Side-chain recognition at the surface of a manganese transport regulator

A tyrosine on a loop between two strand residues is the landmark of this site on the manganese transport regulator from Bacillota. Beside it lies a helical patch with two consecutive prolines. The ligand is an 85-residue minibinder, and each variant is compared with the baseline, the best design up to that point. All structures and changes in binding described here are computed, not measured.

Target sequence: MNSDDFYTVRGYEILEKENKPLTHSMEDYLEMIYRKSLEGGYTRINILAESLNVQPPSATKMVQKLTKLGFIKYKKYGIIQLTEKGENMGAFLLNRHRIIESFFKIIGVEEDLLVNIELMEHNITKDALDKIQRLNNFFKDNADIKESFSKYMKNK

Starting binder sequence: GMSKPVREYEDKVQEQEKDVAEHEKNGKVSPEEGDLPAGYLGDIISVLDAFAKAAKDPKEKKQYEELAKRAKEALERLKKFRASQ

This is the structural model for those sequences.
């Protein structure tokens, strides 16, 4: 199992164990916090609210929920840090986003790319995501086939 | 009394006022801390200003404004201390 497969399996295991799915909003917050951690930076309520285009009161309430659920903790000076559970979920969410993004790029979706990713990523099942990842890898490993597919798409 | 968000931010402001006072007494800022204390006070101020703007209850609005003033004063104390280092 490669690292992408590990994160995909781990993320769905966490969702199953919660007995209650994360809301789309909770997923967006966790993914954003994880993205910030990869950049070597930190985040706080105001930074997170700005990045997600929400008001600080909404971000405060959501961060409290994620803390209670065990996904994040506070560090000194208000730094929001992921727990191990939060890192695993955040990695899964970002990986899921990348798989869907790559798929849409391969099939030539350019307009509203981010909107389409957002619409799909919160609702895709484990098996469908796995199959999309396999399709992405097939094109990555077979450049001549990818080129043929691209020509087919352009010819209508 | 105070709503839960007001109490939480009063605790944060008070904690940072104490942190600034400790910096002033100890006479240095560690390299590891860098700008983190000033950054946090800035974030607290921004959140408090947003809470005050959104508040529907005039009492709650005034509470957020008073907390923001205290946080701004703490930030200015910290900046003055750092400028003297």
């Amino acid at each position: 199992m490669n690292s992408d497969d590990f994160y995909t399996v781990r993320g769905y295991e966490i969702l199953e164990k919660e007995n209650k799915p994360l809301t789309h909003s909770m997923e967006d917050y966790l993914e954003m916090i994880y993205r910030k951690s990869l950049e070597g930076g930190y985040t706080r309520i105001n930074i997170l609210a700005e990045s997600l285009n929400v008001q600080p009161p909404s971000a405060t309430k959501m961060v409290q929920k994620l803390t209670k659920l065990g996904f994040i903790k506070y560090k000194k000076y208000g730094i929001i840090q992921l727990t191990e559970k939060g890192e695993n979920m955040g990695a899964f969410l970002l990986n899921r986003h990348r798989i869907i993004e790559s798929f849409f790029k391969i099939i030539g979706v350019e307009e509203d790319l981010l909107v389409n990713i957002e619409l799909m990523e919160h609702n895709i099942t484990k098996d469908a995501l796995d199959k999309i990842q396999r399709l992405n890898n097939f094109f990555k490993d077979n450049a001549d086939i990818k080129e043929s597919f691209s020509k087919y798409m352009k010819n209508k | 009394g105070m709503s839960k968000p007001v109490r939480e931010y009063e605790d944060k402001v008070q904690e940072q006022e104490k942190d600034v006072a400790e910096h002033e007494k100890n006479g240095k800022v560690s390299p590891e801390e860098g700008d983190l204390p000033a950054g946090y006070l800035g974030d607290i101020i921004s959140v408090l200003d947003a809470f005050a703007k959104a508040a529907k209850d005039p009492k709650e609005k005034k509470q957020y404004e008073e907390l923001a003033k205290r946080a701004k004063e703490a930030l200015e104390r910290l900046k003055k201390f750092r400028a003297s280092q």

In the starting model, the target's Tyr77 is surrounded by binder residues Gln16 and Asp19 of helix 1 and Glu33, Leu36, Pro37 and Tyr40 of helix 2. Further along helix 2, Asp43 meets the target's Arg44 and Asn46, while Val47, Ala50 and Phe51 lie over the patch containing Pro56 and Pro57. Binder Glu8 hydrogen-bonds to the target's Gln64. All mutations are in the binder.

Variant 1. Introducing Ala54Glu gives a predicted improvement in binding. Ala54, on helix 2, makes no lasting contact with the target, whereas the glutamate rests against the target's Pro57. No salt bridge appears, so the benefit may come from the longer side chain reaching the proline ring. Glu54 enters the baseline.

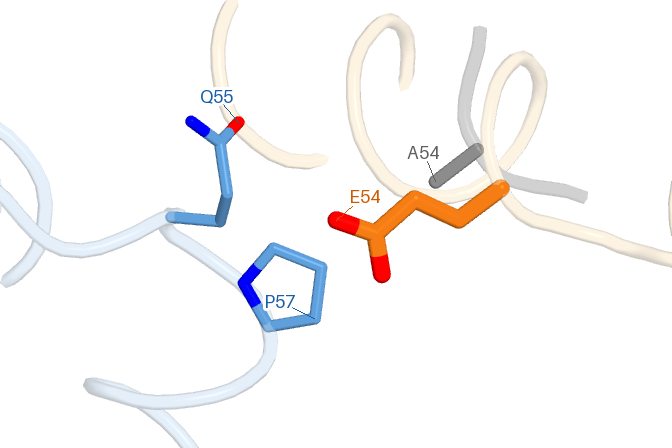
Ala54Glu beside target Gln55 and Pro57, with the old side chain in gray, the new one in orange and target residues in blue. The close-ups each come from a single predicted structure, whose polar contacts are dashed; the description keeps to bonds found in a majority of the models.

Variant 2. As a result of Ala50Leu, predicted affinity falls. In the baseline, the small methyl group fits against the target's Pro56 and Pro57; leucine leaves both and only grazes Gln55. Binder Asp43 gains a backbone hydrogen bond to Asn46, but those from Glu8 to Gln64, Tyr9 to Thr60 and the Leu36 backbone to Arg44 disappear. Leucine is probably too bulky here and shifts the whole binder. Ala50 stays.

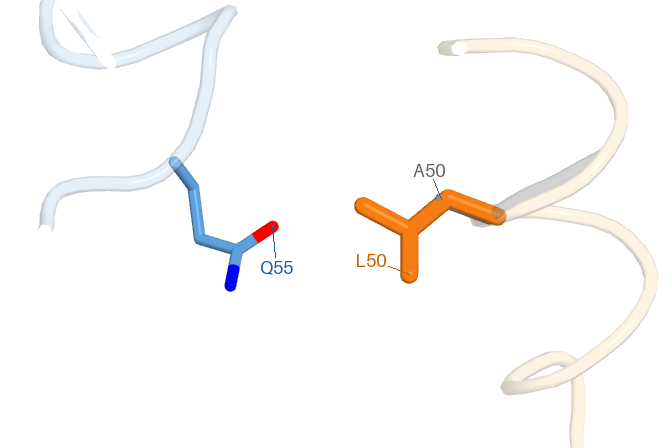
Ala50Leu near target Gln55, with the earlier binder superimposed on the new pose.

Variant 3. Following Phe51Tyr, the complex shows greatly improved binding in the model. Phenylalanine touches the target's Pro57 and Thr60, while tyrosine keeps only Pro57, and its hydroxyl has no evident partner. The gains lie earlier in helix 2, where the Gly42 backbone bonds to the target's Asn46, and Asp43 meets Ile45 and bonds to the Asn46 backbone. Binder Leu36 and Tyr40 lose contacts with Arg44, and Tyr9 its bond to Thr60. The helix appears to settle into a more favorable position, and Tyr51 is carried forward.

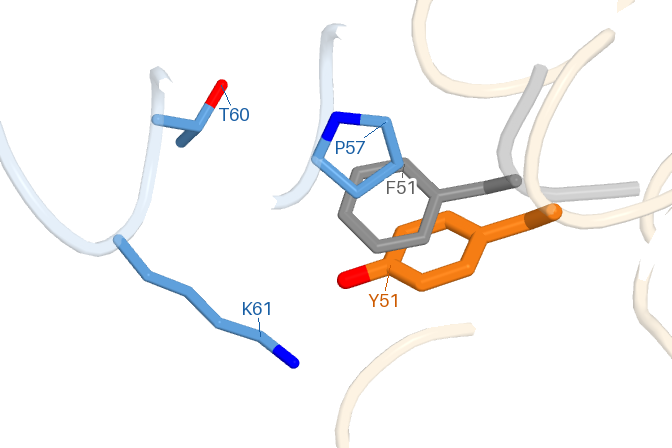
Phe51Tyr with target Pro57, Thr60 and Lys61.

Variant 4. The computed effect of Glu8Ala on target engagement is a large reduction. In this baseline, Glu8 of helix 1 only brushes the target's Gln64, and alanine does not reach the target. So slight a contact does not explain the size of the loss, although the hydrogen bond seen in the starting model suggests a useful polar pairing. Glu8 is retained.

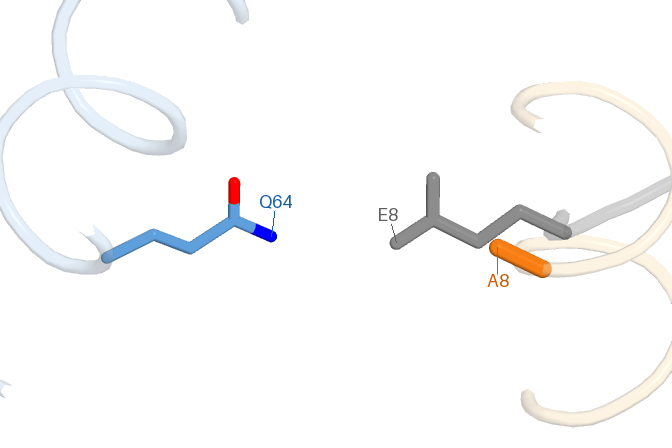
Glu8Ala opposite target Gln64.

Variant 5. Introduce Asp43Glu and predicted binding declines steeply. Aspartate lies against the target's Arg44, Ile45 and Asn46 and hydrogen-bonds to both the backbone and the side chain of Asn46. Glutamate touches the same residues but bonds only to backbone, at Ile45 and Asn46. Binder Gly42 and Ser46 also lose their bonds to Asn46, and Ser46 leaves Pro56. New links from binder Tyr9 to Thr60 and Asp19 to Lys76 do not compensate. With charge unchanged, the extra methylene is the likely cause, pushing a close polar network apart. Asp43 stays.

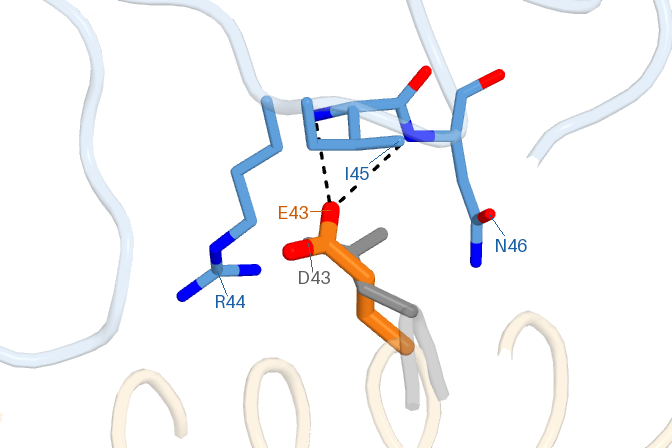
Asp43Glu with target Arg44, Ile45 and Asn46.

Variant 6. With Val47Ile, affinity is predicted to drop. Valine sits against both target prolines; isoleucine keeps Pro56 but trades Pro57 for Ile45. Nearby, binder Asp43 loses its contact with Ile45 and its bond to the Asn46 backbone, and Ser46 parts from Pro56. Even one added carbon seems to crowd this part of helix 2, so the baseline keeps valine.

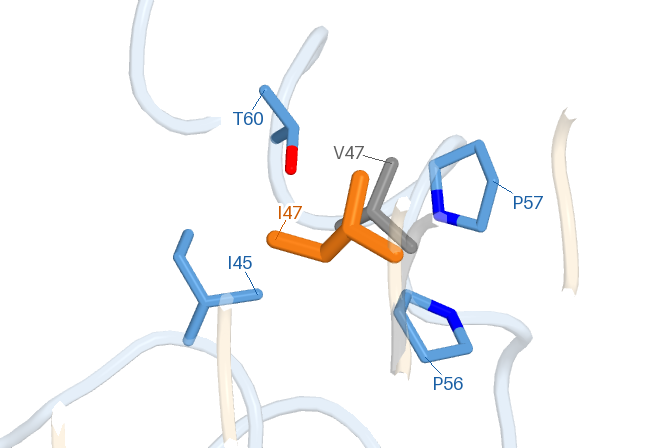
Val47Ile among target Ile45, Pro56, Pro57 and Thr60.

Variant 7. Following Asp19Asn/Tyr40Trp/Glu54Lys, modelled binding is severely impaired. In the baseline, Asp19 hydrogen-bonds to the target's Tyr77, Tyr40 lies against Tyr77 and Gly78, and Glu54 skims Gln55. The variant cannot be placed reliably on the target, so its contacts are unknown. A neutralized acid, a larger ring and a reversed charge could each contribute, and none is adopted.

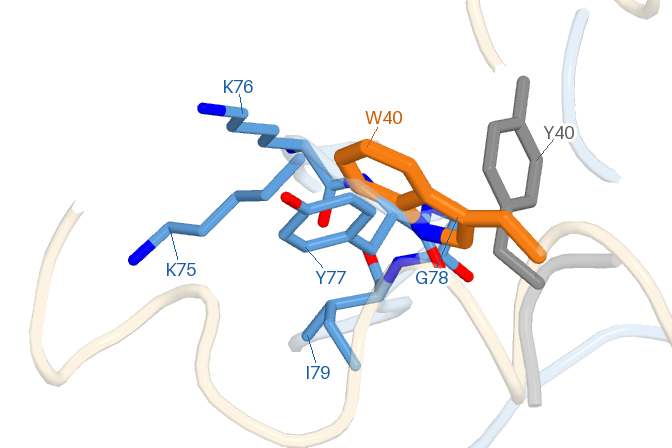
Tyr40Trp near target Lys75, Lys76, Tyr77, Gly78 and Ile79, with the variant superimposed on the earlier design's pose.

Variant 8. For Tyr9Phe/Glu33Asp/Glu54Asp, computed engagement is far below the baseline. Phe9 and Asp54 give up the faint contacts of their predecessors with the target's Thr60 and Gln55, respectively. Asp33, on helix 2, stays against Tyr77 and adds a hydrogen bond to it. Elsewhere, binder Leu36 loses Ile79, Gly42 its bond to Asn46, and Asp43 its contact with Ile45. These losses may matter more than the new bond, but they cannot be traced to any one mutation. The set is discarded.

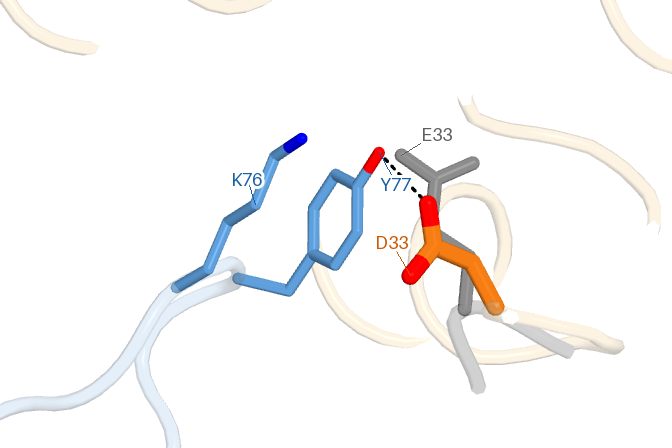
Glu33Asp beside target Lys76 and Tyr77.

Variant 9. Introducing Glu54Gln produces no appreciable shift in predicted binding. Glutamate only skims the target's Gln55, and glutamine lightly touches Gln55 and Pro57. The two side chains are of similar length, which suggests that reach matters more than charge at this edge of the interface. The baseline keeps Glu54.

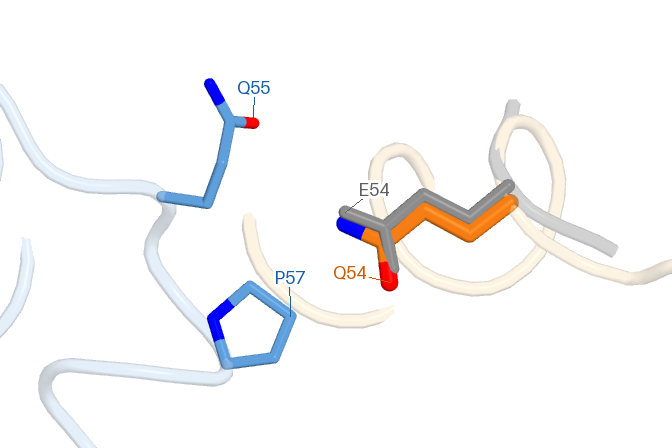
Glu54Gln near target Gln55 and Pro57.

Variant 10. As a result of Asp43Gln, much of the predicted affinity is lost. Aspartate's close fit to the target's Arg44, Ile45 and Asn46 gives way to a complex too uncertain for contacts to be assigned. Glutamine shares glutamate's extra length and also removes the charge beside Arg44. Together with variant 5, this points to a need for the short side chain of aspartate, which remains.

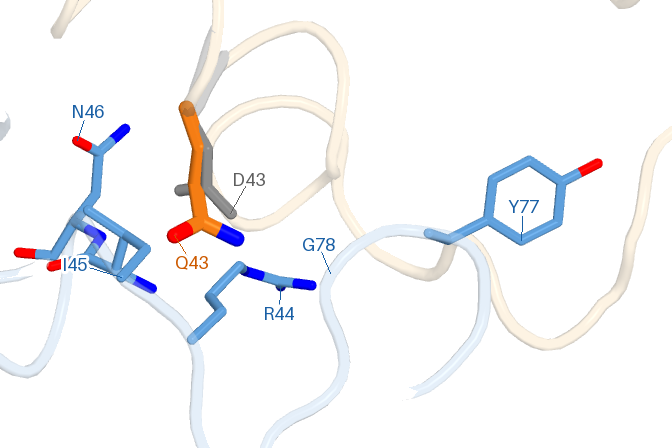
Asp43Gln near target Arg44, Ile45, Asn46, Tyr77 and Gly78, with the variant overlaid on the earlier design's pose.

Variant 11. Following Glu10Leu, the modelled complex binds about as well as before. Neither side chain at this helix 1 position makes sustained contact with the target, which probably explains why exchanging an acid for a hydrocarbon matters so little. Glu10 is kept.

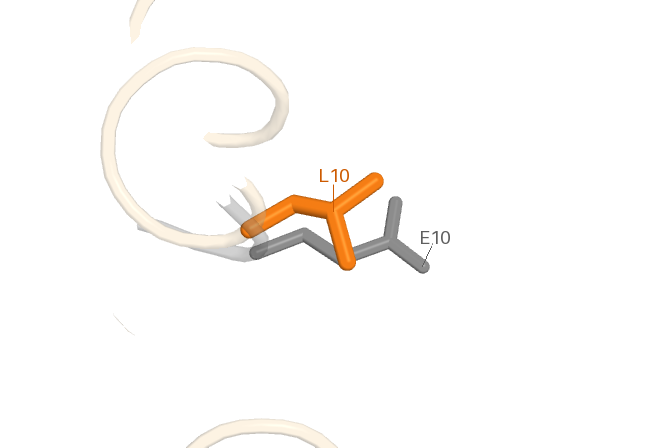
Glu10Leu, with no target residue close enough to be drawn.

Variant 12. The predicted effect of Ser46Asp/Val47Glu/Tyr51Asn is a sharp reduction in engagement. Asp46 preserves serine's hydrogen bond to the target's Asn46 but leaves Pro56. Glu47 keeps Pro56, loses Pro57 and bonds to Thr60, while Asn51 still touches Pro57. Binder Asp19 gains a salt bridge to Lys76, but Gly42 loses its bond to Asn46, and Asp43 pulls away from Arg44 and Ile45. More polar side chains plausibly suit the nonpolar proline rings poorly, although their separate effects are unresolved. The baseline stands.

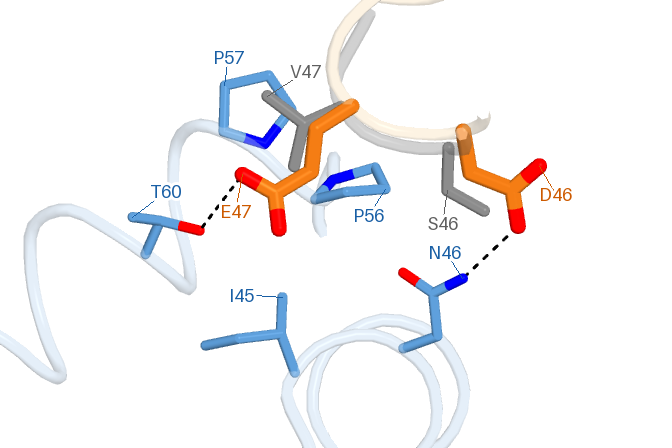
Val47Glu and Ser46Asp with target Ile45, Asn46, Pro56, Pro57 and Thr60.

Variant 13. Introduce Gln16Met/Asp19Glu/Pro37Met and the model shows an improvement in binding. All three positions face the target's Tyr77. Met16 lies against it where glutamine only brushed it, and Met37 maintains the contact made by proline. Glu19 keeps aspartate's hydrogen bond to Tyr77, no longer rests against that residue, and adds a salt bridge to the target's Lys76. Flexible, nonpolar methionines suit an aromatic ring, and a longer acid may reach the lysine more easily, but the credit belongs to the set. All three enter the baseline.

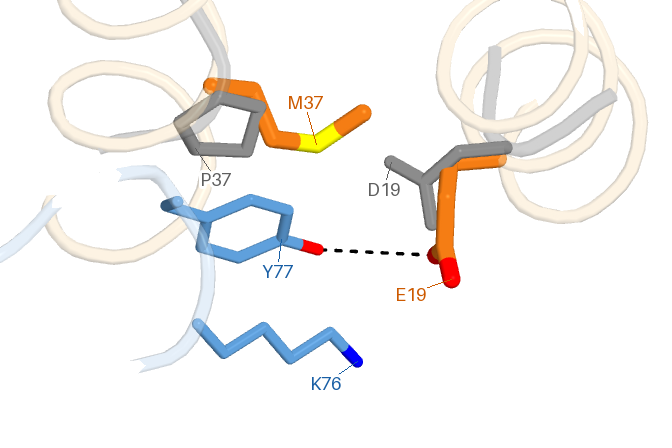
Asp19Glu and Pro37Met beside target Lys76 and Tyr77.

Variant 14. With Asn26Glu, predicted affinity is essentially neither gained nor lost. This helix 1 position has no persistent target contact with either residue, so the added charge apparently finds no partner. Asn26 stays.

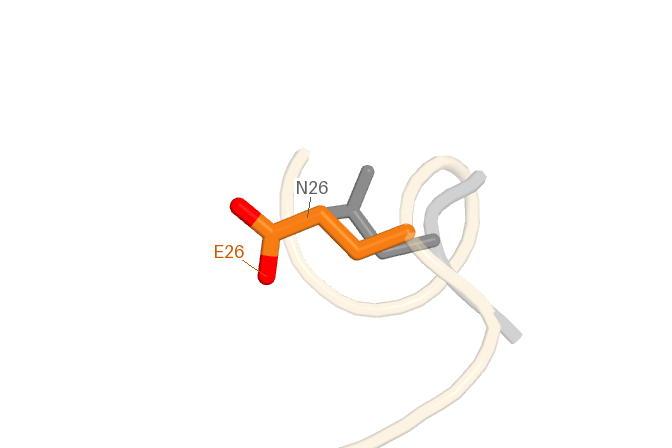
Asn26Glu, with no target residue within drawing range.

Variant 15. Following Asn26Glu/Gly42Gln/Asp49Glu, computed binding is much the same. Positions 26 and 49 remain out of steady contact with the target. Gln42 makes the same hydrogen bond to the target's Asn46 as glycine, presumably because the bond uses the binder's backbone and needs no particular side chain. The baseline is unchanged.

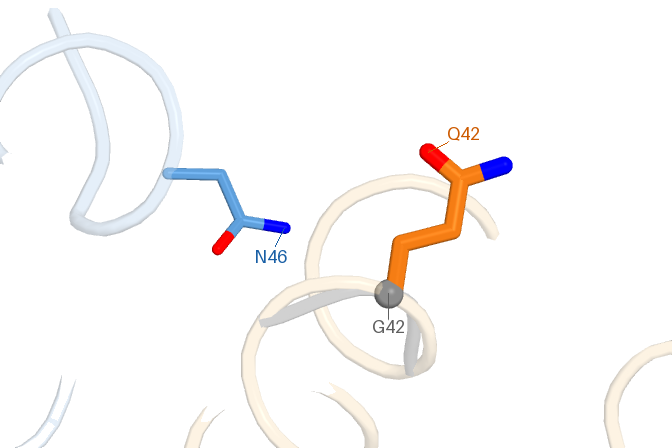
Gly42Gln next to target Asn46.

The best design overall is variant 13, which carries Gln16Met/Asp19Glu/Pro37Met/Phe51Tyr/Ala54Glu. It is predicted to bind far better than the starting design, and its interface is modelled with confidence.

Final binder sequence: GMSKPVREYEDKVQEMEKEVAEHEKNGKVSPEEGDLMAGYLGDIISVLDAYAKEAKDPKEKKQYEELAKRAKEALERLKKFRASQ

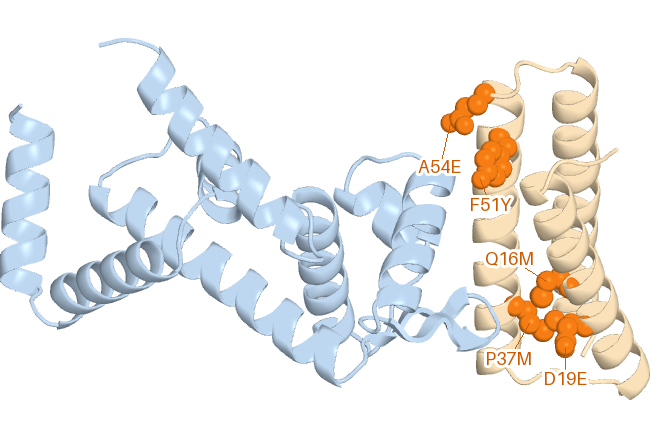
The final complex, with the target in pale blue, the binder in pale orange and side chains that differ from the start as orange spheres.

The predictions favor a binder that encloses the target's Tyr77 with nonpolar and aromatic side chains (Met16, Leu36, Met37 and Tyr40) and hydrogen-bonding acids (Glu19 and Glu33), with Glu19 also pairing with Lys76. At the center they favor a short acid, Asp43, which forms a salt bridge with the target's Arg44 in the final model and joins binder Ser46 and the backbone of position 42 in holding Asn46. Over the target's Pro56 and Pro57, they favor small nonpolar residues, Val47 and Ala50, followed by tyrosine at 51. At the margins, Glu8 is worth keeping opposite Gln64, and position 54 accepts glutamate or glutamine. Binder positions 10, 26, 42 and 49 tolerate the substitutions tried. The changes to avoid are lengthening residue 43, enlarging 47 or 50, trimming Glu8 to alanine and, less certainly, crowding polar groups against the prolines.